# Fitting a minibinder to a helical face of a DUF982 protein

The site on this DUF982 domain-containing protein, from an unclassified Chelativorans, posed a problem of mixed chemistry. Its largely helical surface set alanines and bulkier nonpolar side chains among histidines, glutamines and acids. A binder had to cover the greasy parts without stranding polar groups away from water. All structures and binding changes described here were computed from predicted interfaces, and none was measured.

Target sequence: MYNPSAKTVLHSVFTGMQIGAWSEPVLIRIGGPGGATDNVDSALEAIQVLVHQWPVHGGALHAEALAICFDVVDGNPDIEAARAAFIAAAEEADILA

Starting binder, 63 residues: QKKKKSLLSKRFFRLIKKLIKIAKKKGRKAFAEIIQRVFDKYGNSGLTGEEILMKIYEEAKKA

Co-folded model of the target and the binder:
Amino acid sequence: MYNPSAKTVLHSVFTGMQIGAWSEPVLIRIGGPGGATDNVDSALEAIQVLVHQWPVHGGALHAEALAICFDVVDGNPDIEAARAAFIAAAEEADILA
Amino acid sequence: QKKKKSLLSKRFFRLIKKLIKIAKKKGRKAFAEIIQRVFDKYGNSGLTGEEILMKIYEEAKKA
Repeated sequence: MYNPSAKTVLHSVFTGMQIGAWSEPVLIRIGGPGGATDNVDSALEAIQVLVHQWPVHGGALHAEALAICFDVVDGNPDIEAARAAFIAAAEEADILA
Repeated sequence: QKKKKSLLSKRFFRLIKKLIKIAKKKGRKAFAEIIQRVFDKYGNSGLTGEEILMKIYEEAKKA
């Protein structure tokens, strides 16, 4: 007997960092030019990066991107707007790859 | 991808959930202004991500 509910629940928990997954990864280079790139695939992953790994001086675009990403994780469907805001924040911080 | 999933701490994720509720009630613009104030004040303080989220939570409760 097939039980999709159990598999679906496990998948959601296991891939929780994919909440707010957007259309195409955003590549960032935390160490700047010459550093290794990281993919950011979702609004939830973006929150982690915006809080933990962001350069010392945030900015207005950093704050806006973080706020939009929280909205998306809450269920707001504007996922591509969050992606665009994250890109703008990364450009502000000079870490867009 | 799986590598990034192991970076989330239970405390960090719990704080995200609390902040989502506040962000929903405040609205996006007000929440962004709160975030910016926290990072302006504490961005150079050496705080962990969890501590920064706690500061955002505390600031949002005042506003």

In the starting model, binder helix 1 ran from target L44 and Q48 to F70 and D74. Helix 2 lay along the target from A60 to D71, and helix 3 touched target V51. Every edit was made in the binder and compared with the parent, the best design up to that point.

## Helix 2 and the target surface from A63 to D71

Trial 1 combined I35L and E50S, and the pair was predicted to be severely damaging. Binder I35 had rested on target A63, L66 and A67, while E50 in helix 3 only grazed target H52. The variant had no reliable docked position. Leucine branches farther from the backbone than isoleucine and may have fitted this patch poorly, but neither edit was tested alone.

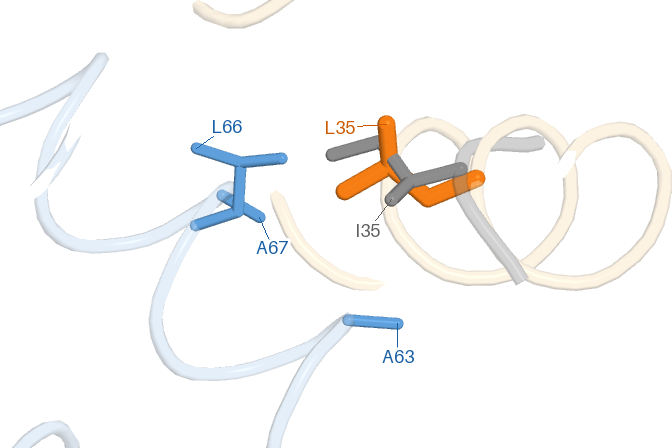
I35L near target A63, L66 and A67, with the variant laid onto the earlier pose; in the close-ups the old side chain is gray, the new one orange and target residues blue. In every panel, a dashed line is a polar contact in that particular model; the text follows the consensus of the predictions, so the two can differ.

In trial 2, F31D was predicted to be strongly deleterious. The binder's phenylalanine had covered target A67 and F70, and with aspartate the model could not settle on a complex. The likely cost was twofold: a broad nonpolar surface was lost, and a charge arrived where nothing could compensate it.

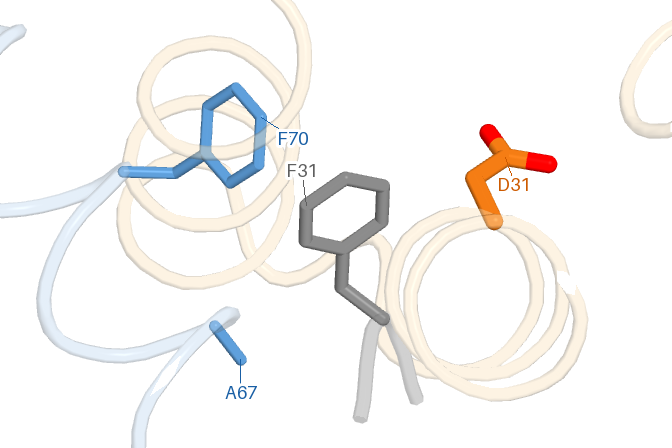
F31D beside target A67 and F70, with the variant laid onto the earlier pose.

Trial 3 made R28N, which was predicted to bind far worse. Binder R28 had leaned on target I68 and formed a salt bridge with target D71. No trustworthy pose emerged for asparagine, which is uncharged and was probably too short to do either job.

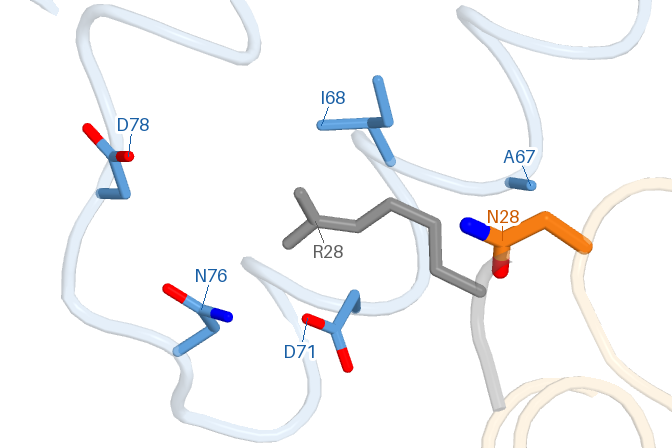
R28N with target A67, I68, D71, N76 and D78.

## Helix 1, the middle of helix 2 and the N-terminal loop

F12K, in trial 4, was predicted to be harmful. The ring of binder F12 had sat against target Q48 and H52, which the lysine merely brushed. Binder I16 also lost target I47, although L7 picked up target T15. A flexible, charged chain seemed a poor replacement for a flat face against these side chains.

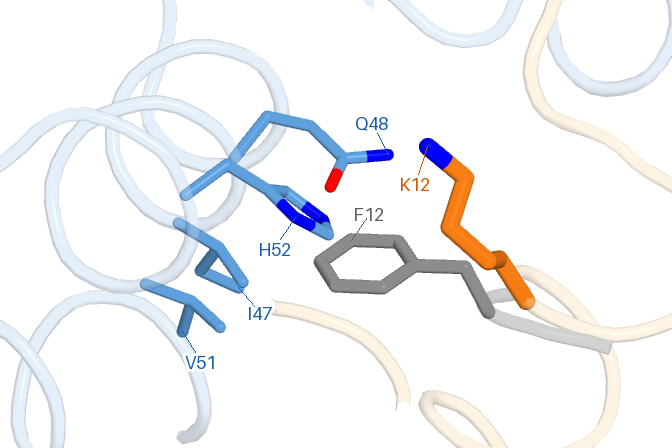
F12K among target I47, Q48, V51 and H52.

Trial 5 introduced A32H and was predicted to bind worse. Binder A32 had made only glancing contact with target A63, E64 and A67. Histidine pressed on A63 and hydrogen-bonded to the target backbone at A60 and E64, but the pose moved. Binder F13 gained target I19 and F39 gained V51, while F12 lost target H52 and Q36 lost A60. The larger side chain may have wedged the helices out of their preferred arrangement, at a cost its hydrogen bonds did not repay.

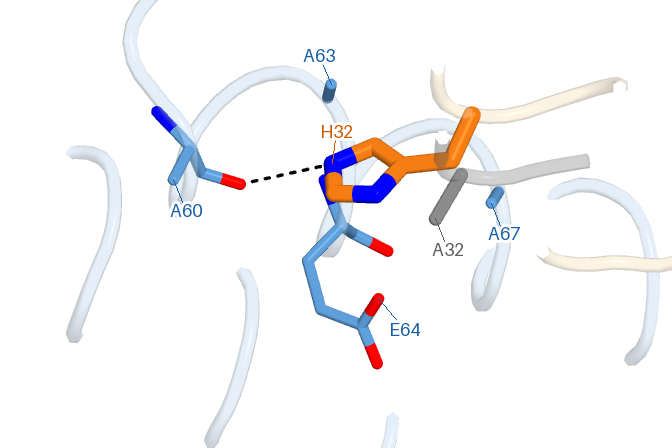
A32H with target A60, A63, E64 and A67.

For K5L in trial 6, the predicted effect was neutral, and the starting design remained the parent. Lysine and leucine both lay against target M17 from the binder's N-terminal loop. The contact apparently needed only some hydrocarbon, which either could supply.

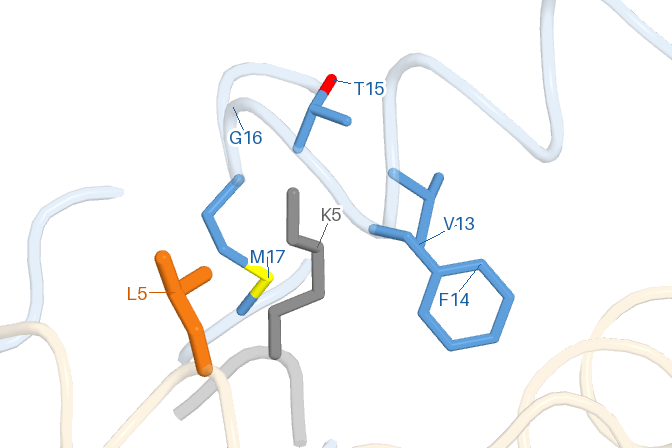
K5L next to target V13, F14, T15, G16 and M17.

## The acidic edge at target D71 and D74

Trial 7 tested R28K, and the edit was predicted to be highly damaging. Lysine kept the positive charge but only skimmed target A67, I68 and D71, and the salt bridge disappeared. Binder F39 gained target V51, and Q36 lost target A60. Charge alone was insufficient, which suggested that arginine's longer reach and flat guanidinium group mattered.

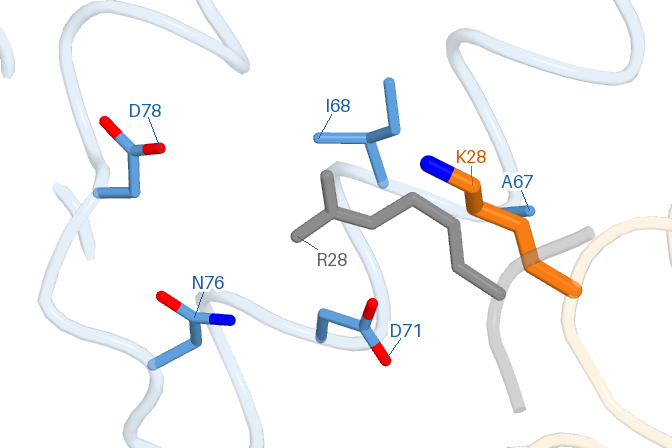
R28K with target A67, I68, D71, N76 and D78.

R28P followed in trial 8 and was predicted to be very harmful. In place of the arginine's contacts with target I68 and D71, there was no dependable pose at all. Proline could offer neither reach nor charge, and it may also have constrained the backbone at the start of helix 2.

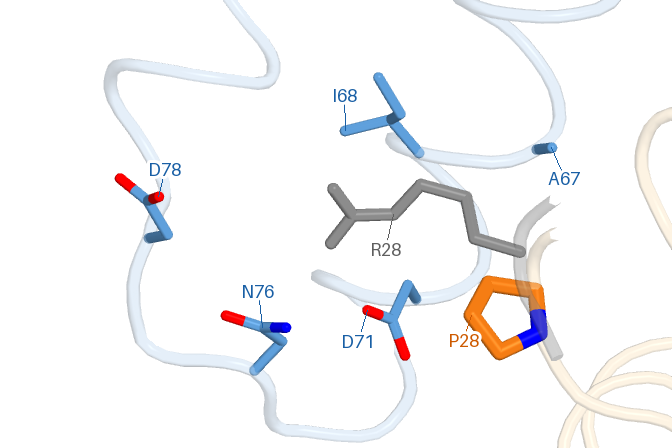
R28P shown with target A67, I68, D71, N76 and D78.

In trial 9, K24R was predicted to be beneficial, and the variant became the parent. Binder K24, late in helix 1, had touched target D74 without pairing with its charge. Arginine kept the contact and added a salt bridge, while binder F12 lost target H52. A guanidinium group can donate paired hydrogen bonds to a carboxylate, which plausibly explained the gain.

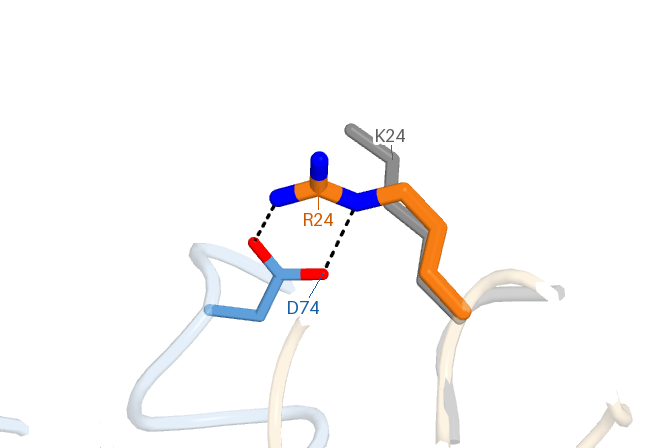
K24R beside target D74.

Trial 10 placed R28L on this parent, and binding was predicted to be much worse. Leucine nestled against target A67 and I68 but could not form the salt bridge to D71. Nonpolar contact alone thus appeared unable to replace the arginine.

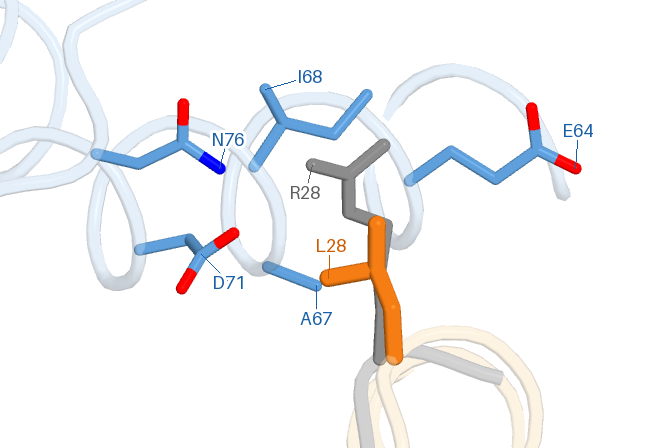
R28L with target E64, A67, I68, D71 and N76.

## The target's H57–G58 loop and the length of helix 1

K4S and D40E came together in trial 11 and were predicted to be advantageous, so both were carried forward. Binder position 4 had no lasting target contact before or after. D40 had hovered near target H57 and G58, whereas the longer glutamate settled against G58. Binder Q36 also reached G58, and the backbone of binder G43 hydrogen-bonded to target H57. These changes pointed to a closer fit at the target loop, though the edits were never separated and neither could take sole credit.

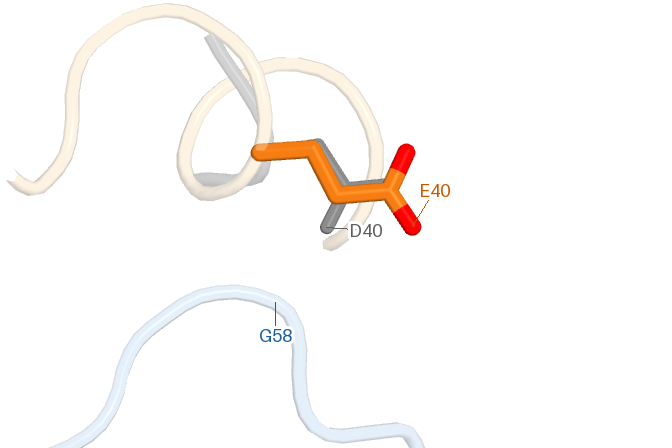
D40E next to target G58.

Trial 12, I20A, was predicted to be deleterious. In this parent, binder I20 lay on target V73 and D74. Alanine touched F70 and D74 instead, and the binder shifted. Its L8 and A32 gained target L44 and A63, respectively, while Q36 lost target A63 and L53 lost V51. Removing the branched side chain probably left this end of the interface underfilled.

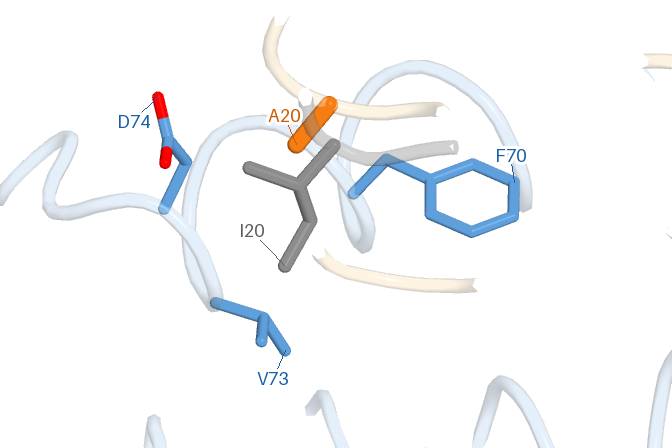
I20A with target F70, V73 and D74.

With L8M in trial 13, the design was predicted to bind better and took over as the parent. Binder L8 had touched target Q48 at the start but had no stable contact by this stage. Methionine reached both target L44 and Q48. The backbone of binder L7 also gained a hydrogen bond to Q48, and binder F39 met target V51. A longer, unbranched nonpolar chain may have helped seat the loop against the target helix.

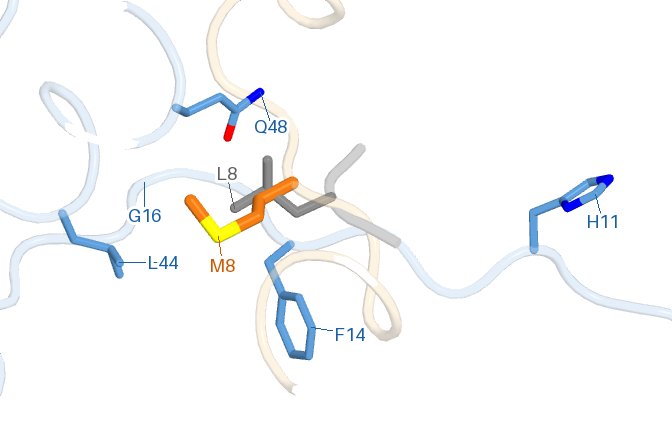
L8M with target H11, F14, G16, L44 and Q48.

Trial 14 repeated I20A, now alongside M8, and it was predicted to be harmful here too. Alanine kept the isoleucine's neighbors, target V73 and D74, and added F70. Elsewhere, binder F12 lost target I47 and I52 lost target V51. A methyl group can touch the same residues while burying much less surface, so both trials were consistent with a need for bulk.

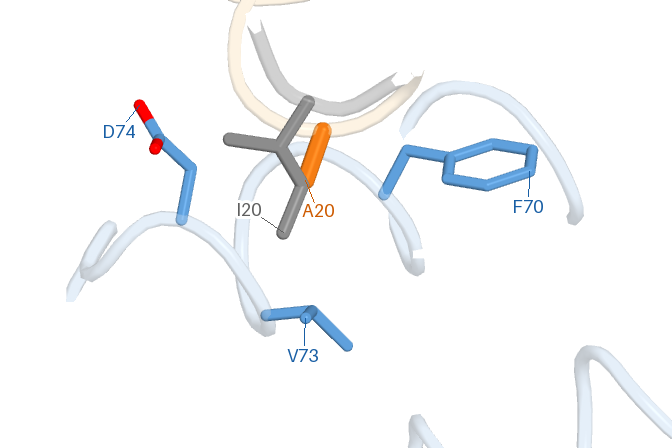
I20A shown against target F70, V73 and D74.

## The N-terminal loop, target Q48 and the acidic edge

K3F, the edit in trial 15, was predicted to be neutral and was not kept. Binder K3 had no persistent partner. Phenylalanine lay on target Q48, H52 and Q53, and its backbone hydrogen-bonded to target D38 and Q48. Binder A32 gained target A63, and N44 hydrogen-bonded to target H57. However, binder L7 lost its bond to Q48 and F39 left target V51, so the gains and losses may have cancelled.

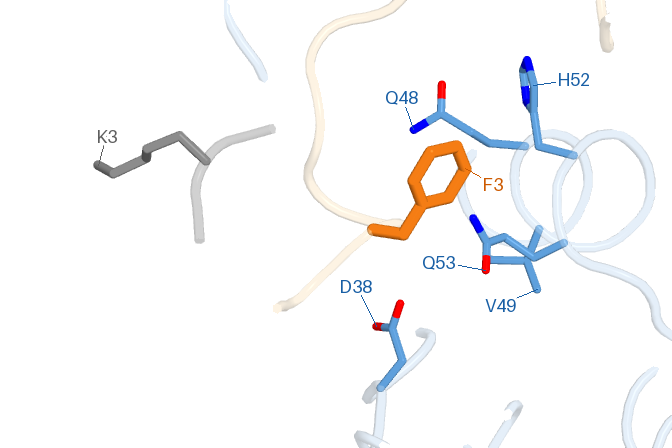
K3F with target D38, Q48, V49, H52 and Q53, with the old binder laid onto the new pose.

In trial 16, L7A was predicted to be tolerated, without improving on the parent. The backbone hydrogen bond from binder position 7 to target Q48 gave way to a contact with target F14, and binder M8 gained target M17. The loop seemed to have more than one comparable way to lie.

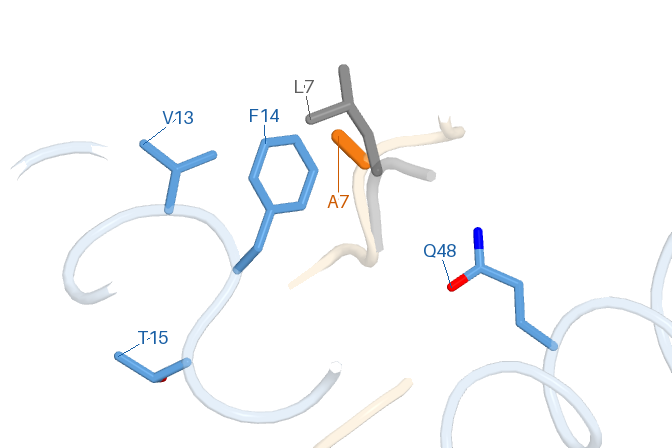
L7A near target V13, F14, T15 and Q48.

Trial 17 tried L7H, which was predicted to be harmless but brought no gain, and the parent stayed. The pose shifted, the bond to target Q48 was lost, and histidine found no regular partner. That hydrogen bond therefore appeared dispensable.

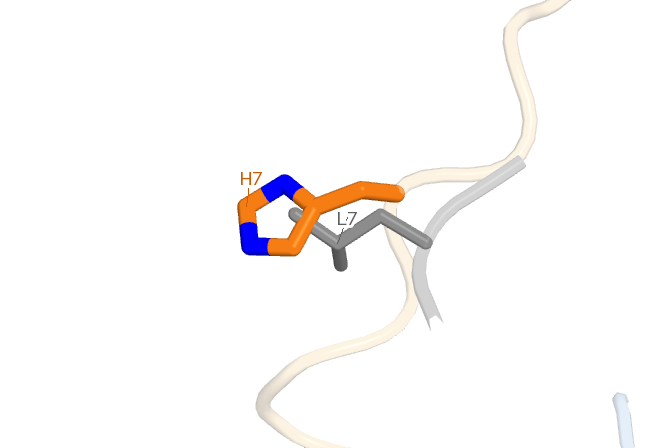
L7H with the old binder laid onto the new pose and no target residue close enough to draw.

F12L in trial 18 was predicted to bind worse. In this parent, binder F12 spanned target I47, Q48, V51 and H52, and leucine retained only H52. Binder L7 also lost its backbone bond to Q48. Together with F12K, this suggested that the position needed the breadth of the ring as well as nonpolar character.

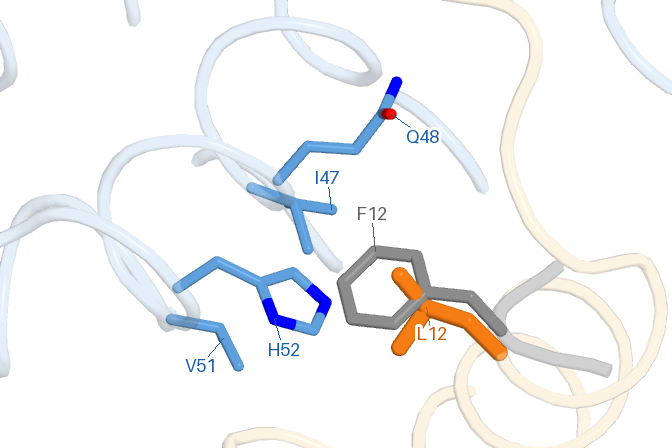
F12L among target I47, Q48, V51 and H52.

Trial 19 paired L7K with R28M, and the combination was predicted to be severely deleterious. Binder K7 made no sustained contact, giving up the bond to target Q48. M28 touched target A67, I68 and D71, as arginine had, but without the salt bridge. Binder I20 gained target F70, while F39 and I52 both lost target V51. Earlier results at these positions made R28M the likelier cause, although this trial did not isolate it.

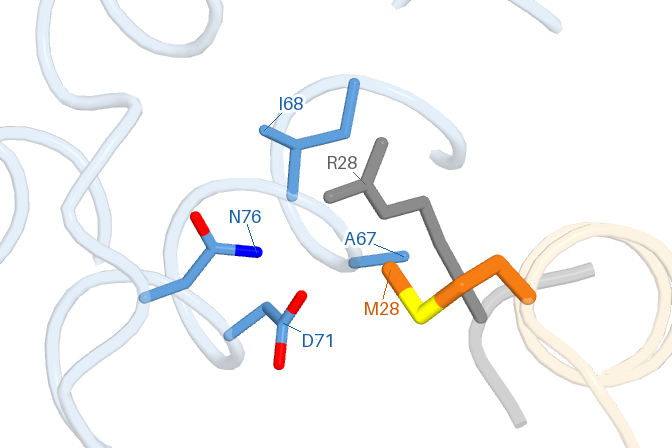
R28M with target A67, I68, D71 and N76.

## The whole interface

The best design came from trial 13 and carried K4S, L8M, K24R and D40E. It was predicted to bind far better than the start, with a confidently modelled interface.

Final binder: QKKSKSLMSKRFFRLIKKLIKIARKKGRKAFAEIIQRVFEKYGNSGLTGEEILMKIYEEAKKA

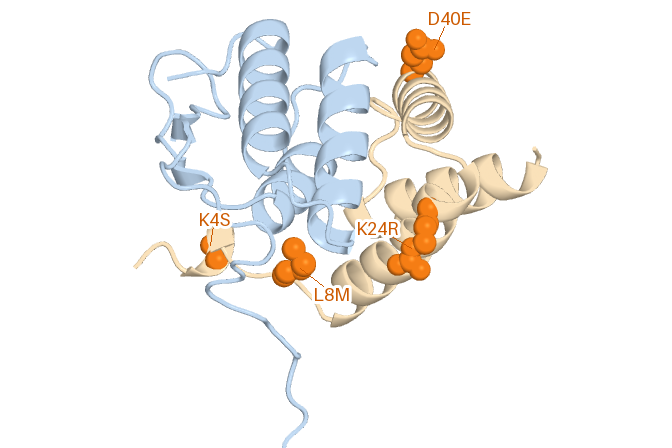
The whole final complex, with the target pale blue, the binder pale orange and the side chains that differ from the start as orange spheres.

The predictions favored a well-filled nonpolar center with arginines at its acidic edge. Binder R28, paired with target D71, tolerated none of the replacements tried, even lysine. At binder position 24, arginine was also preferred to lysine opposite target D74. In the center, the models favored aromatic F31 over target A67 and F70, aromatic F12 across target I47, Q48, V51 and H52, and bulky I20 at target V73 and D74. Methionine at binder position 8 extended this cover to target L44 and Q48. Keeping binder I35 and placing E40 near target G58 were supported only by paired edits.

The predictions disfavored charges in place of those aromatic rings, smaller side chains at binder positions 12 and 20, and histidine in place of the compact A32. The single edits at binder positions 3, 5 and 7 made little predicted difference, even when they added contacts. What the models favored was side chains shaped to fill the central surface, held in place by salt bridges to target D71 and D74.